# Side-chain substitutions in a minibinder against a RuvC-like resolvase

Target, a RuvC-like resolvase: MRILGVDTSLTATGLALIDIATWPPSNPPRQPGEPVSYSAQVVTVGAPKPTKDKTKQAMARRVRTLLSDIEEVFKEDRPEHVGMEALAYGARGEGAWVLPWIFGEVISLTVEYSVPLTVVATKARAKFATGNGNADKQTVLLAVNRLEPEAEVANDNEADAMSVGAVVCQKLGLPIWPVTAYRTDVVSKLGD

Starting binder, 63 residues: MRELSSAARHLLLLLRIFARSRAERNFERRRNGDDDDDDDERRRDAEDARRYARLLRRYEALQ

Predicted starting complex, target first:
Amino acid sequence: MRILGVDTSLTATGLALIDIATWPPSNPPRQPGEPVSYSAQVVTVGAPKPTKDKTKQAMARRVRTLLSDIEEVFKEDRPEHVGMEALAYGARGEGAWVLPWIFGEVISLTVEYSVPLTVVATKARAKFATGNGNADKQTVLLAVNRLEPEAEVANDNEADAMSVGAVVCQKLGLPIWPVTAYRTDVVSKLGD
Amino acid sequence: MRELSSAARHLLLLLRIFARSRAERNFERRRNGDDDDDDDERRRDAEDARRYARLLRRYEALQ
Repeated sequence: MRILGVDTSLTATGLALIDIATWPPSNPPRQPGEPVSYSAQVVTVGAPKPTKDKTKQAMARRVRTLLSDIEEVFKEDRPEHVGMEALAYGARGEGAWVLPWIFGEVISLTVEYSVPLTVVATKARAKFATGNGNADKQTVLLAVNRLEPEAEVANDNEADAMSVGAVVCQKLGLPIWPVTAYRTDVVSKLGD
Repeated sequence: MRELSSAARHLLLLLRIFARSRAERNFERRRNGDDDDDDDERRRDAEDARRYARLLRRYEALQ
């Protein structure tokens, strides 16, 4: 079972590639709250900010480059489910049109490749990682590093992508992190 | 040919994506006449090098 977690950003998109071994079956059988055996790899991709060219077309080329990098995951190792963090309100400047565009194009990729999508609210992601929906980025990063010491999560966008991926895994009945009351609550309140 | 673990396969995919994406951004920067000596560009290049080295170390650790 392959899951992709995504936290969209023009310069620092987080990607979490999660692979769950569903064969051979465990002996004794896994209990519903018991985490599965899995591997997870995280990376940051993104288009650097151009220093001189401020045109809309230059911005669009940056977006297209980022989307091409994201699409390579779909082409080379198609996920069976995608989790994506919802957009936060209040983006300013070029982010006000660019971030919704990137978000919509990732959704379009899931349609193109016929991959189920779950969108996770920012407070739900923070609560899933830490137990606190109001946890700041640094608190989430520390919590995810304790949960994923081997992944060497380097920044908050990678931590957010990993957390969203973990939400999807538990939604699918394949928890990769310990099942707790607050994580169960997050999963019970997910929309499409 | 040896079979790669799932983790190793994912790390190779990410290394290729990252390297291609970085090469495409560098080509675009030169075509547009961007200054390679800019302090912001040097900081970003250093960060990209650290990200690539992190992925490579993890891949090598699985070998």

The binder's first helix lay across target strands carrying Leu17, Asp19, Gln41 and Val43, and along an acidic stretch formed by target Asp69, Glu72, Glu76 and Asp77. Its second helix reached target Ala151 and Glu152. All structures here were generated computationally, and the effects on binding were predicted from them rather than measured.

## Leu11 to Gln and Ile17 to Val

Changing binder Leu11 to Gln and Ile17 to Val left predicted binding about the same, so the starting design was kept. Gln11 rested on target Gln41 as leucine had. The shorter Val17 still reached target Asp69 but no longer Glu72.

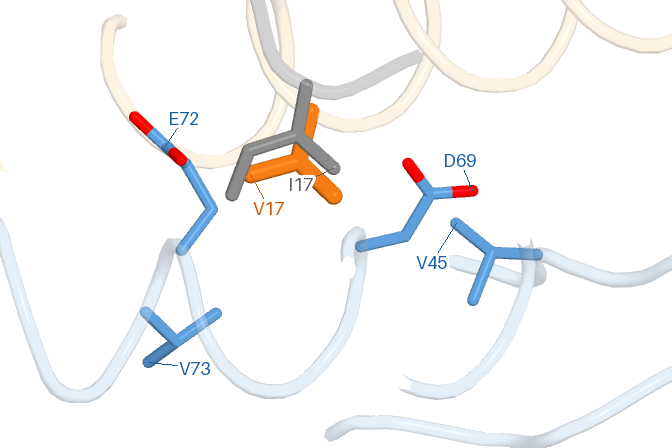
Ile17 to Val near target Asp69 and Glu72, with the old side chain gray, the new one orange and target residues blue. Throughout, dashed lines are the polar contacts of just the one model drawn; some don't hold up in repeat predictions, and the text doesn't count them.

## Arg25 to Leu and Arg51 to Leu

The binder substitutions Arg25 to Leu and Arg51 to Leu were predicted to be tolerated, but were not adopted. Arg25 had leaned on target Pro48, while Arg51, in the second helix, had only grazed target Thr44. The variant could not be placed reliably, leaving the leucines' contacts unknown.

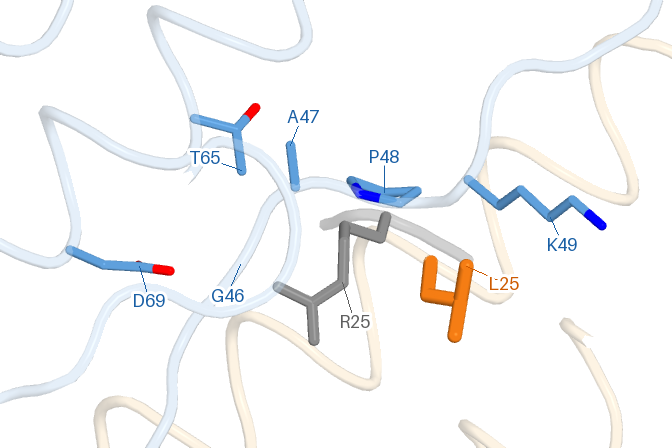
Arg25 to Leu near target Pro48 and Lys49.

## Leu13 to Gln

With binder Leu13 changed to Gln, computed binding went down, and leucine stayed. It had packed against target Glu76. Losing that nonpolar packing may have mattered, but the new pose was too uncertain to tell.

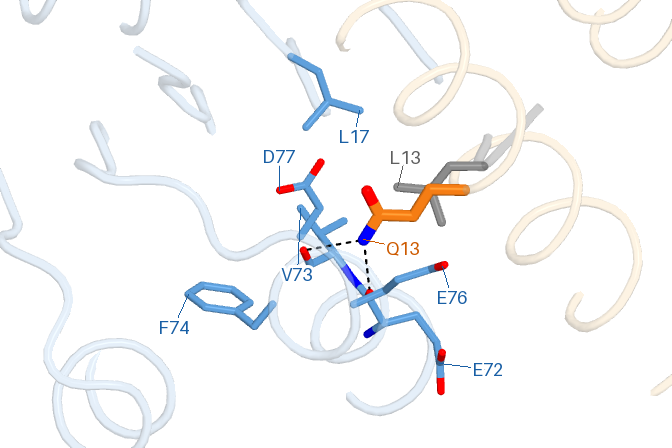
Leu13 to Gln near target Val73 and Glu76.

## Ser6 to Pro and His10 to Ser

Changing binder Ser6 to Pro and His10 to Ser greatly improved predicted binding, making this the best design so far. Pro6, early in the first helix, stayed against target Asp19 without serine's hydrogen bond. His10 had touched target Leu17 and Gln41 and hydrogen-bonded to Asp77. Ser10 kept the Leu17 contact and bonded instead to target Arg2 and Asp19.

A small hydroxyl group may fit these strands better than a ring, and proline often suits the start of a helix, but neither substitution was tested alone.

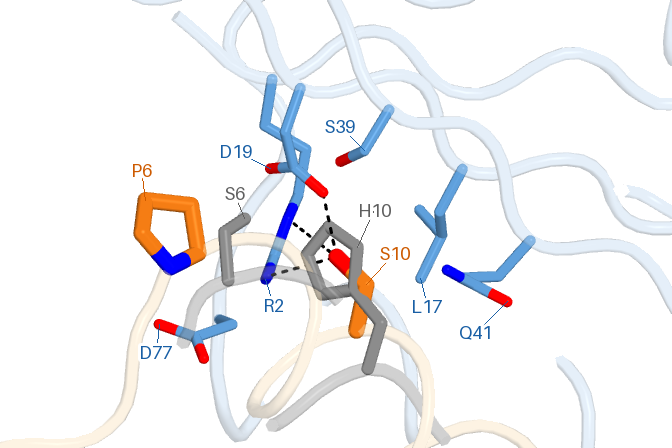
Ser6 to Pro and His10 to Ser near target Arg2, Leu17 and Asp19.

## Leu11 to Pro and Ser21 to Asp

Binder Leu11 to Pro with Ser21 to Asp was predicted to be severely damaging and was discarded. Leu11 had lain against target Gln41, and Ser21 had hydrogen-bonded to the backbone of target Gly46. No dependable pose emerged, but proline could disrupt the helix this far in, and aspartate could repel target Asp69.

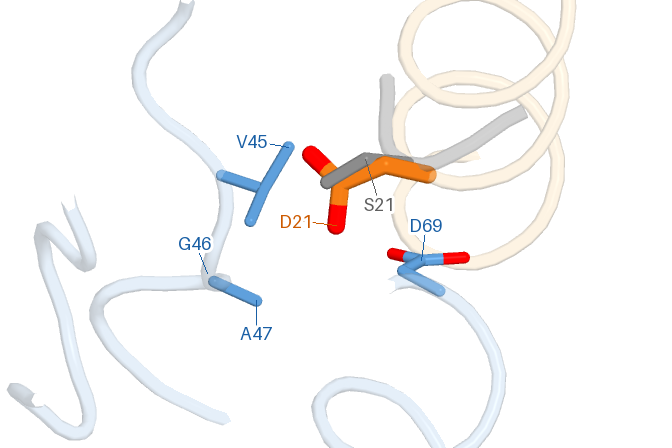
Ser21 to Asp near target Gly46 and Asp69.

## Pro6 to Tyr

Changing binder Pro6 to Tyr reduced predicted binding, so proline remained. Both residues packed on target Asp19, so the local contacts do not explain the difference. Proline's rigid backbone may be more useful here than a large ring.

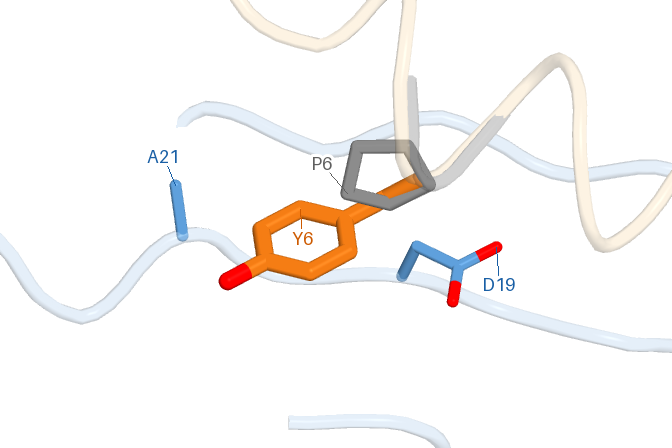
Pro6 to Tyr near target Asp19 and Ala21.

## Glu24 to His

Binder Glu24 to His was predicted to be advantageous and was carried forward. Glutamate had touched target Thr65 while holding its negative charge near target Asp69. Histidine kept the Thr65 contact and hydrogen-bonded to Asp69. Replacing a repulsion with a favorable polar contact probably explains the gain.

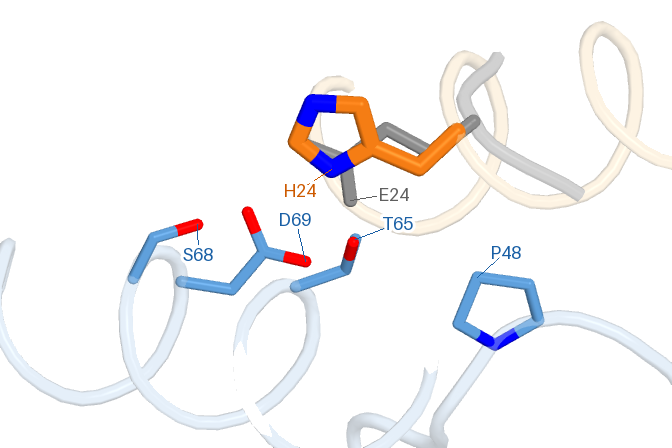
Glu24 to His near target Thr65 and Asp69.

## Ala7 to His and Arg16 to His

After binder Ala7 to His and Arg16 to His, computed binding went down sharply, and neither was kept. His7 packed on target Ser39 and Gln41, which alanine had scarcely reached, and hydrogen-bonded to Ser39. Position 16 exchanged a salt bridge with target Glu76 for a hydrogen bond to target Glu72. The new contacts may not have repaid the loss of a charge pair.

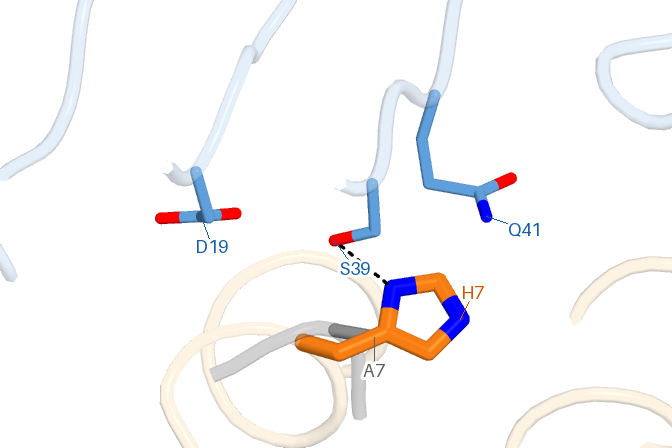
Ala7 to His near target Ser39 and Gln41.

## Arg16 to Gln and Ser21 to Thr

Changing binder Arg16 to Gln and Ser21 to Thr strongly reduced predicted binding, and the variant was dropped. Gln16 lost the bridge to target Glu76 and found no lasting partner. Ser21 had touched target Val45 and bonded to the Gly46 backbone, whereas the branched threonine only brushed them. Either loss could be responsible.

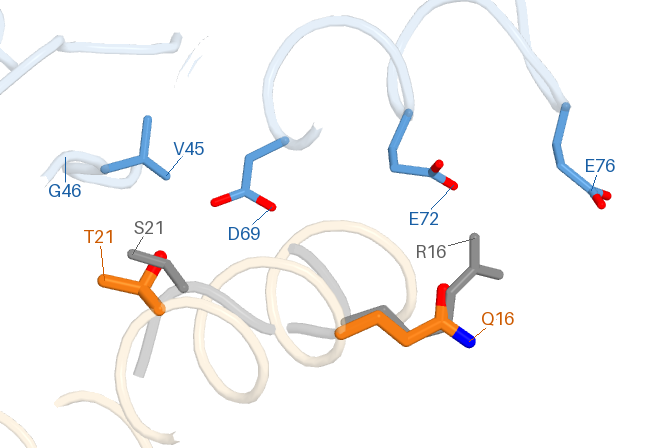
Arg16 to Gln and Ser21 to Thr near target Val45, Gly46 and Glu76.

## Ser21 to Pro and Leu55 to Asn

Binder Ser21 to Pro with Leu55 to Asn was predicted to be damaging and was set aside. Asn55, in the second helix, gained a hydrogen bond to the backbone of target Val42. Proline, however, lost serine's contacts with target Val45 and Gly46, and binder His24 came away from target Thr65 and Asp69. This suggests that proline disturbed the seating of the first helix.

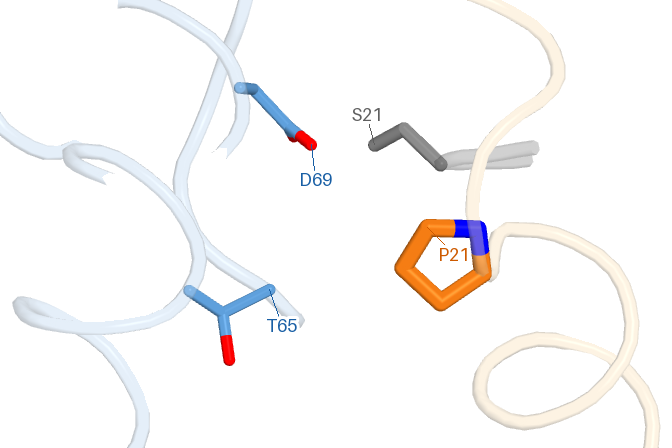
Ser21 to Pro near target Thr65 and Asp69, with the old binder superimposed on the new pose.

## Arg20 to Lys

Changing binder Arg20 to Lys sent computed binding far down, so arginine stayed. Arginine had packed on target Asp69 and Glu72, forming a salt bridge with Asp69. Lysine bridged to both and hydrogen-bonded to target Ser68, so the contacts do not readily explain so large a drop. Lost packing on Glu72 may have contributed, as may the backbone hydrogen bonds lost by binder Arg44 and Arg58.

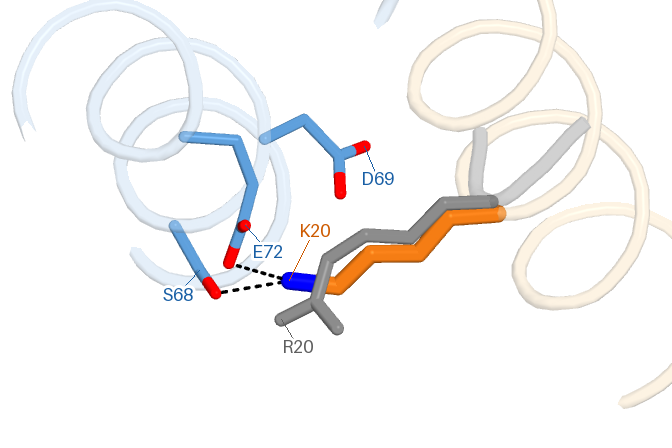
Arg20 to Lys near target Ser68, Asp69 and Glu72.

## Phe18 to Leu and Arg51 to His

With binder Phe18 to Leu and Arg51 to His, predicted binding was reduced, and neither was retained. Leu18 settled against target Val43, which phenylalanine had only skimmed. Arg51 had formed a salt bridge with target Glu158 and bonded to the backbone of target Val42 and Glu152. His51 touched target Thr44 and hydrogen-bonded to Glu158, but may have lacked arginine's reach and charge.

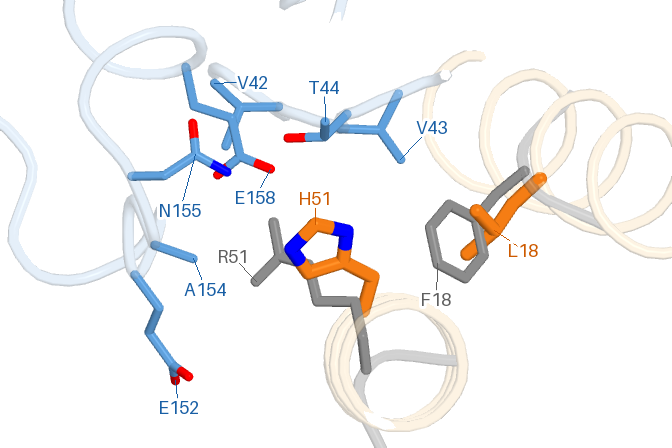
Phe18 to Leu and Arg51 to His near target Val43, Thr44 and Glu158.

## Leu11 to Phe and Ile17 to Val

Binder Leu11 to Phe with Ile17 to Val lowered computed binding, leaving the best design so far in place. Phe11 preserved the contact with target Gln41. Ile17 had spanned target Asp69, Glu72 and Val73, while valine reached only Glu72. That loss may have hurt, but valine was tolerated earlier alongside Gln11, so phenylalanine or the changed surroundings could also be responsible.

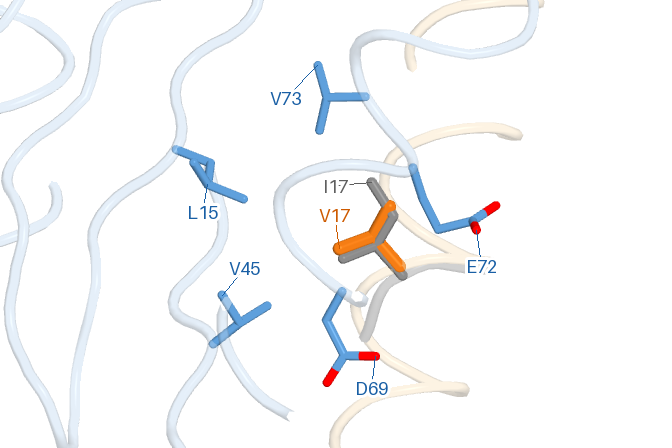
Ile17 to Val near target Asp69, Glu72 and Val73.

## Arg9 to His and Leu11 to Ser

Changing binder Arg9 to His and Leu11 to Ser left predicted binding essentially unchanged, and the pair was not taken up. Arg9 had formed a salt bridge with target Asp77 but sat near the positive target Arg2. His9 touched Asp77 and hydrogen-bonded to Arg2, so lost attraction and relieved repulsion may have balanced. Ser11 still met target Gln41.

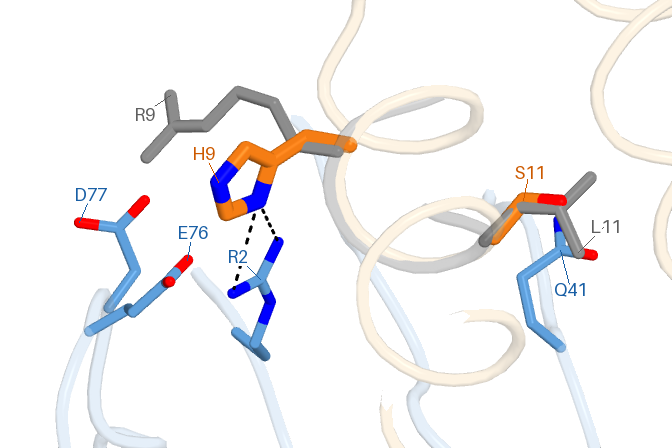
Arg9 to His and Leu11 to Ser near target Arg2, Gln41 and Asp77.

## Leu11 to Gln and Leu13 to Gln

With binder Leu11 to Gln and Leu13 to Gln, computed binding went up, and this variant became the best design so far. Gln11 stayed against target Gln41. Gln13 kept leucine's packing on target Val73 and added hydrogen bonds to target Arg2 and the backbone of Glu72, Val73 and Glu76.

An amide both donates and accepts hydrogen bonds, which may suit the exposed backbone where this target helix ends. Yet Leu13 to Gln alone had reduced predicted binding in the starting design. Any benefit therefore seems to depend on its neighbors, perhaps Gln11 or the smaller Ser10.

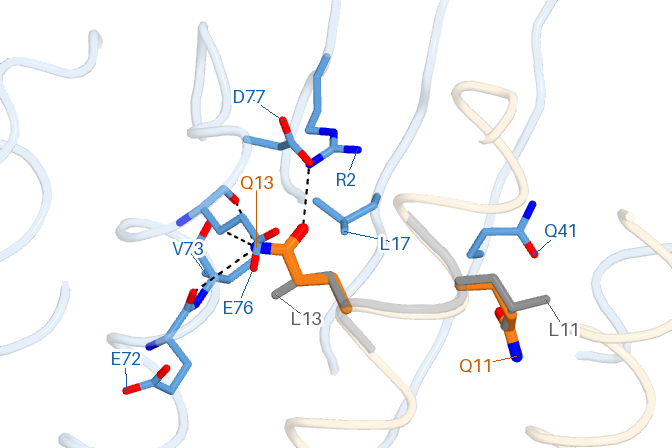
Leu11 to Gln and Leu13 to Gln near target Arg2, Gln41, Val73 and Glu76.

## Ala7 to Asn and Arg20 to Trp

Binder Ala7 to Asn with Arg20 to Trp was predicted to be highly damaging and was rejected. Ala7 had made only glancing contact with the target strands, whereas Arg20 had paired with target Asp69. The variant's placement was uncertain, but a bulky neutral ring could not replace that salt bridge, and asparagine may have added a cost.

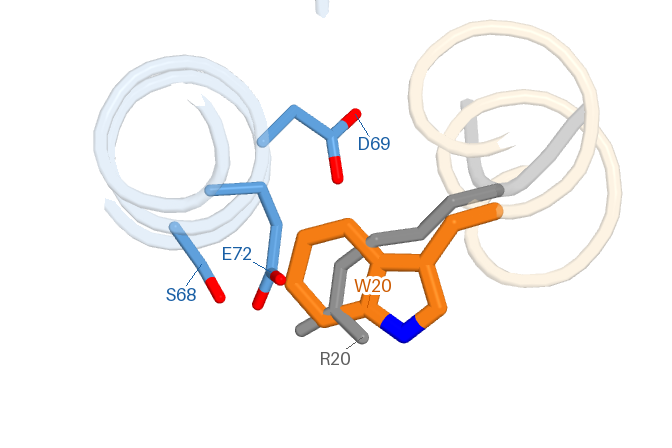
Arg20 to Trp near target Asp69 and Glu72.

## Asn32 to Asp and Ala61 to Arg

The binder substitutions Asn32 to Asp and Ala61 to Arg were predicted to be tolerated, with no clear gain, and were not kept. Asp32 packed on target Thr51, which asparagine had only grazed. Arg61 formed a salt bridge with target Glu152, where alanine had no regular partner. Such peripheral contacts may be too exposed to water to add much.

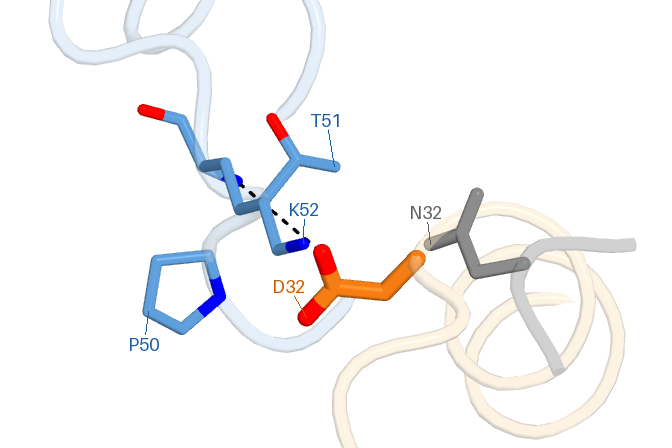
Asn32 to Asp near target Thr51 and Lys52.

## The final design

The best design overall: MRELSPAARSQLQLLRIFARSRAHRNFERRRNGDDDDDDDERRRDAEDARRYARLLRRYEALQ

It carried Ser6 to Pro, His10 to Ser, Leu11 to Gln, Leu13 to Gln and Glu24 to His, all in the first helix. Its predicted binding was far better than the starting design's, and its interface was modelled with confidence.

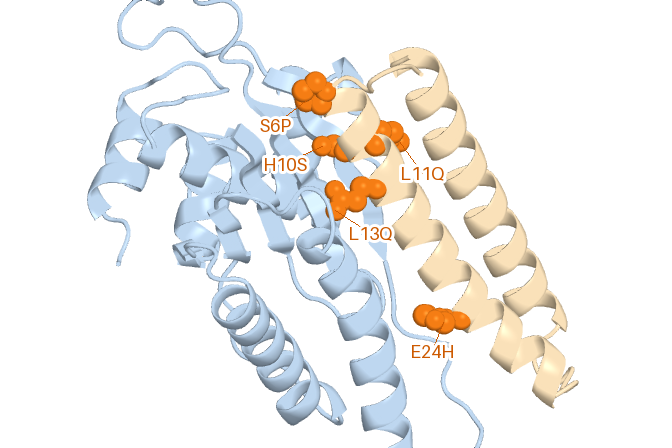
The final complex, with the target pale blue, the binder pale orange and the substituted side chains as orange spheres.

## What this target wants from a binder

The predictions favor a helix joining the target's strands to its acidic stretch. Near target Arg2 and Asp19, they favor binder Pro6 together with a small polar Ser10. In that setting, Gln13 paired with Gln11 was preferred, although position 11 accepted several side chains. Binder Leu14, never varied, and Ile17 supplied nonpolar packing, while Arg58, also untested, bonded to the target from the second helix.

Along the acidic stretch, the predictions favor arginine at binder positions 16 and 20, a small serine at 21 beside target Gly46, and a hydrogen-bonding histidine at 24. They argue against negative charge near target Asp69 and against even lysine in place of Arg20. Proline within the helix and larger residues at position 7 also look unfavorable, though that evidence came only from paired substitutions.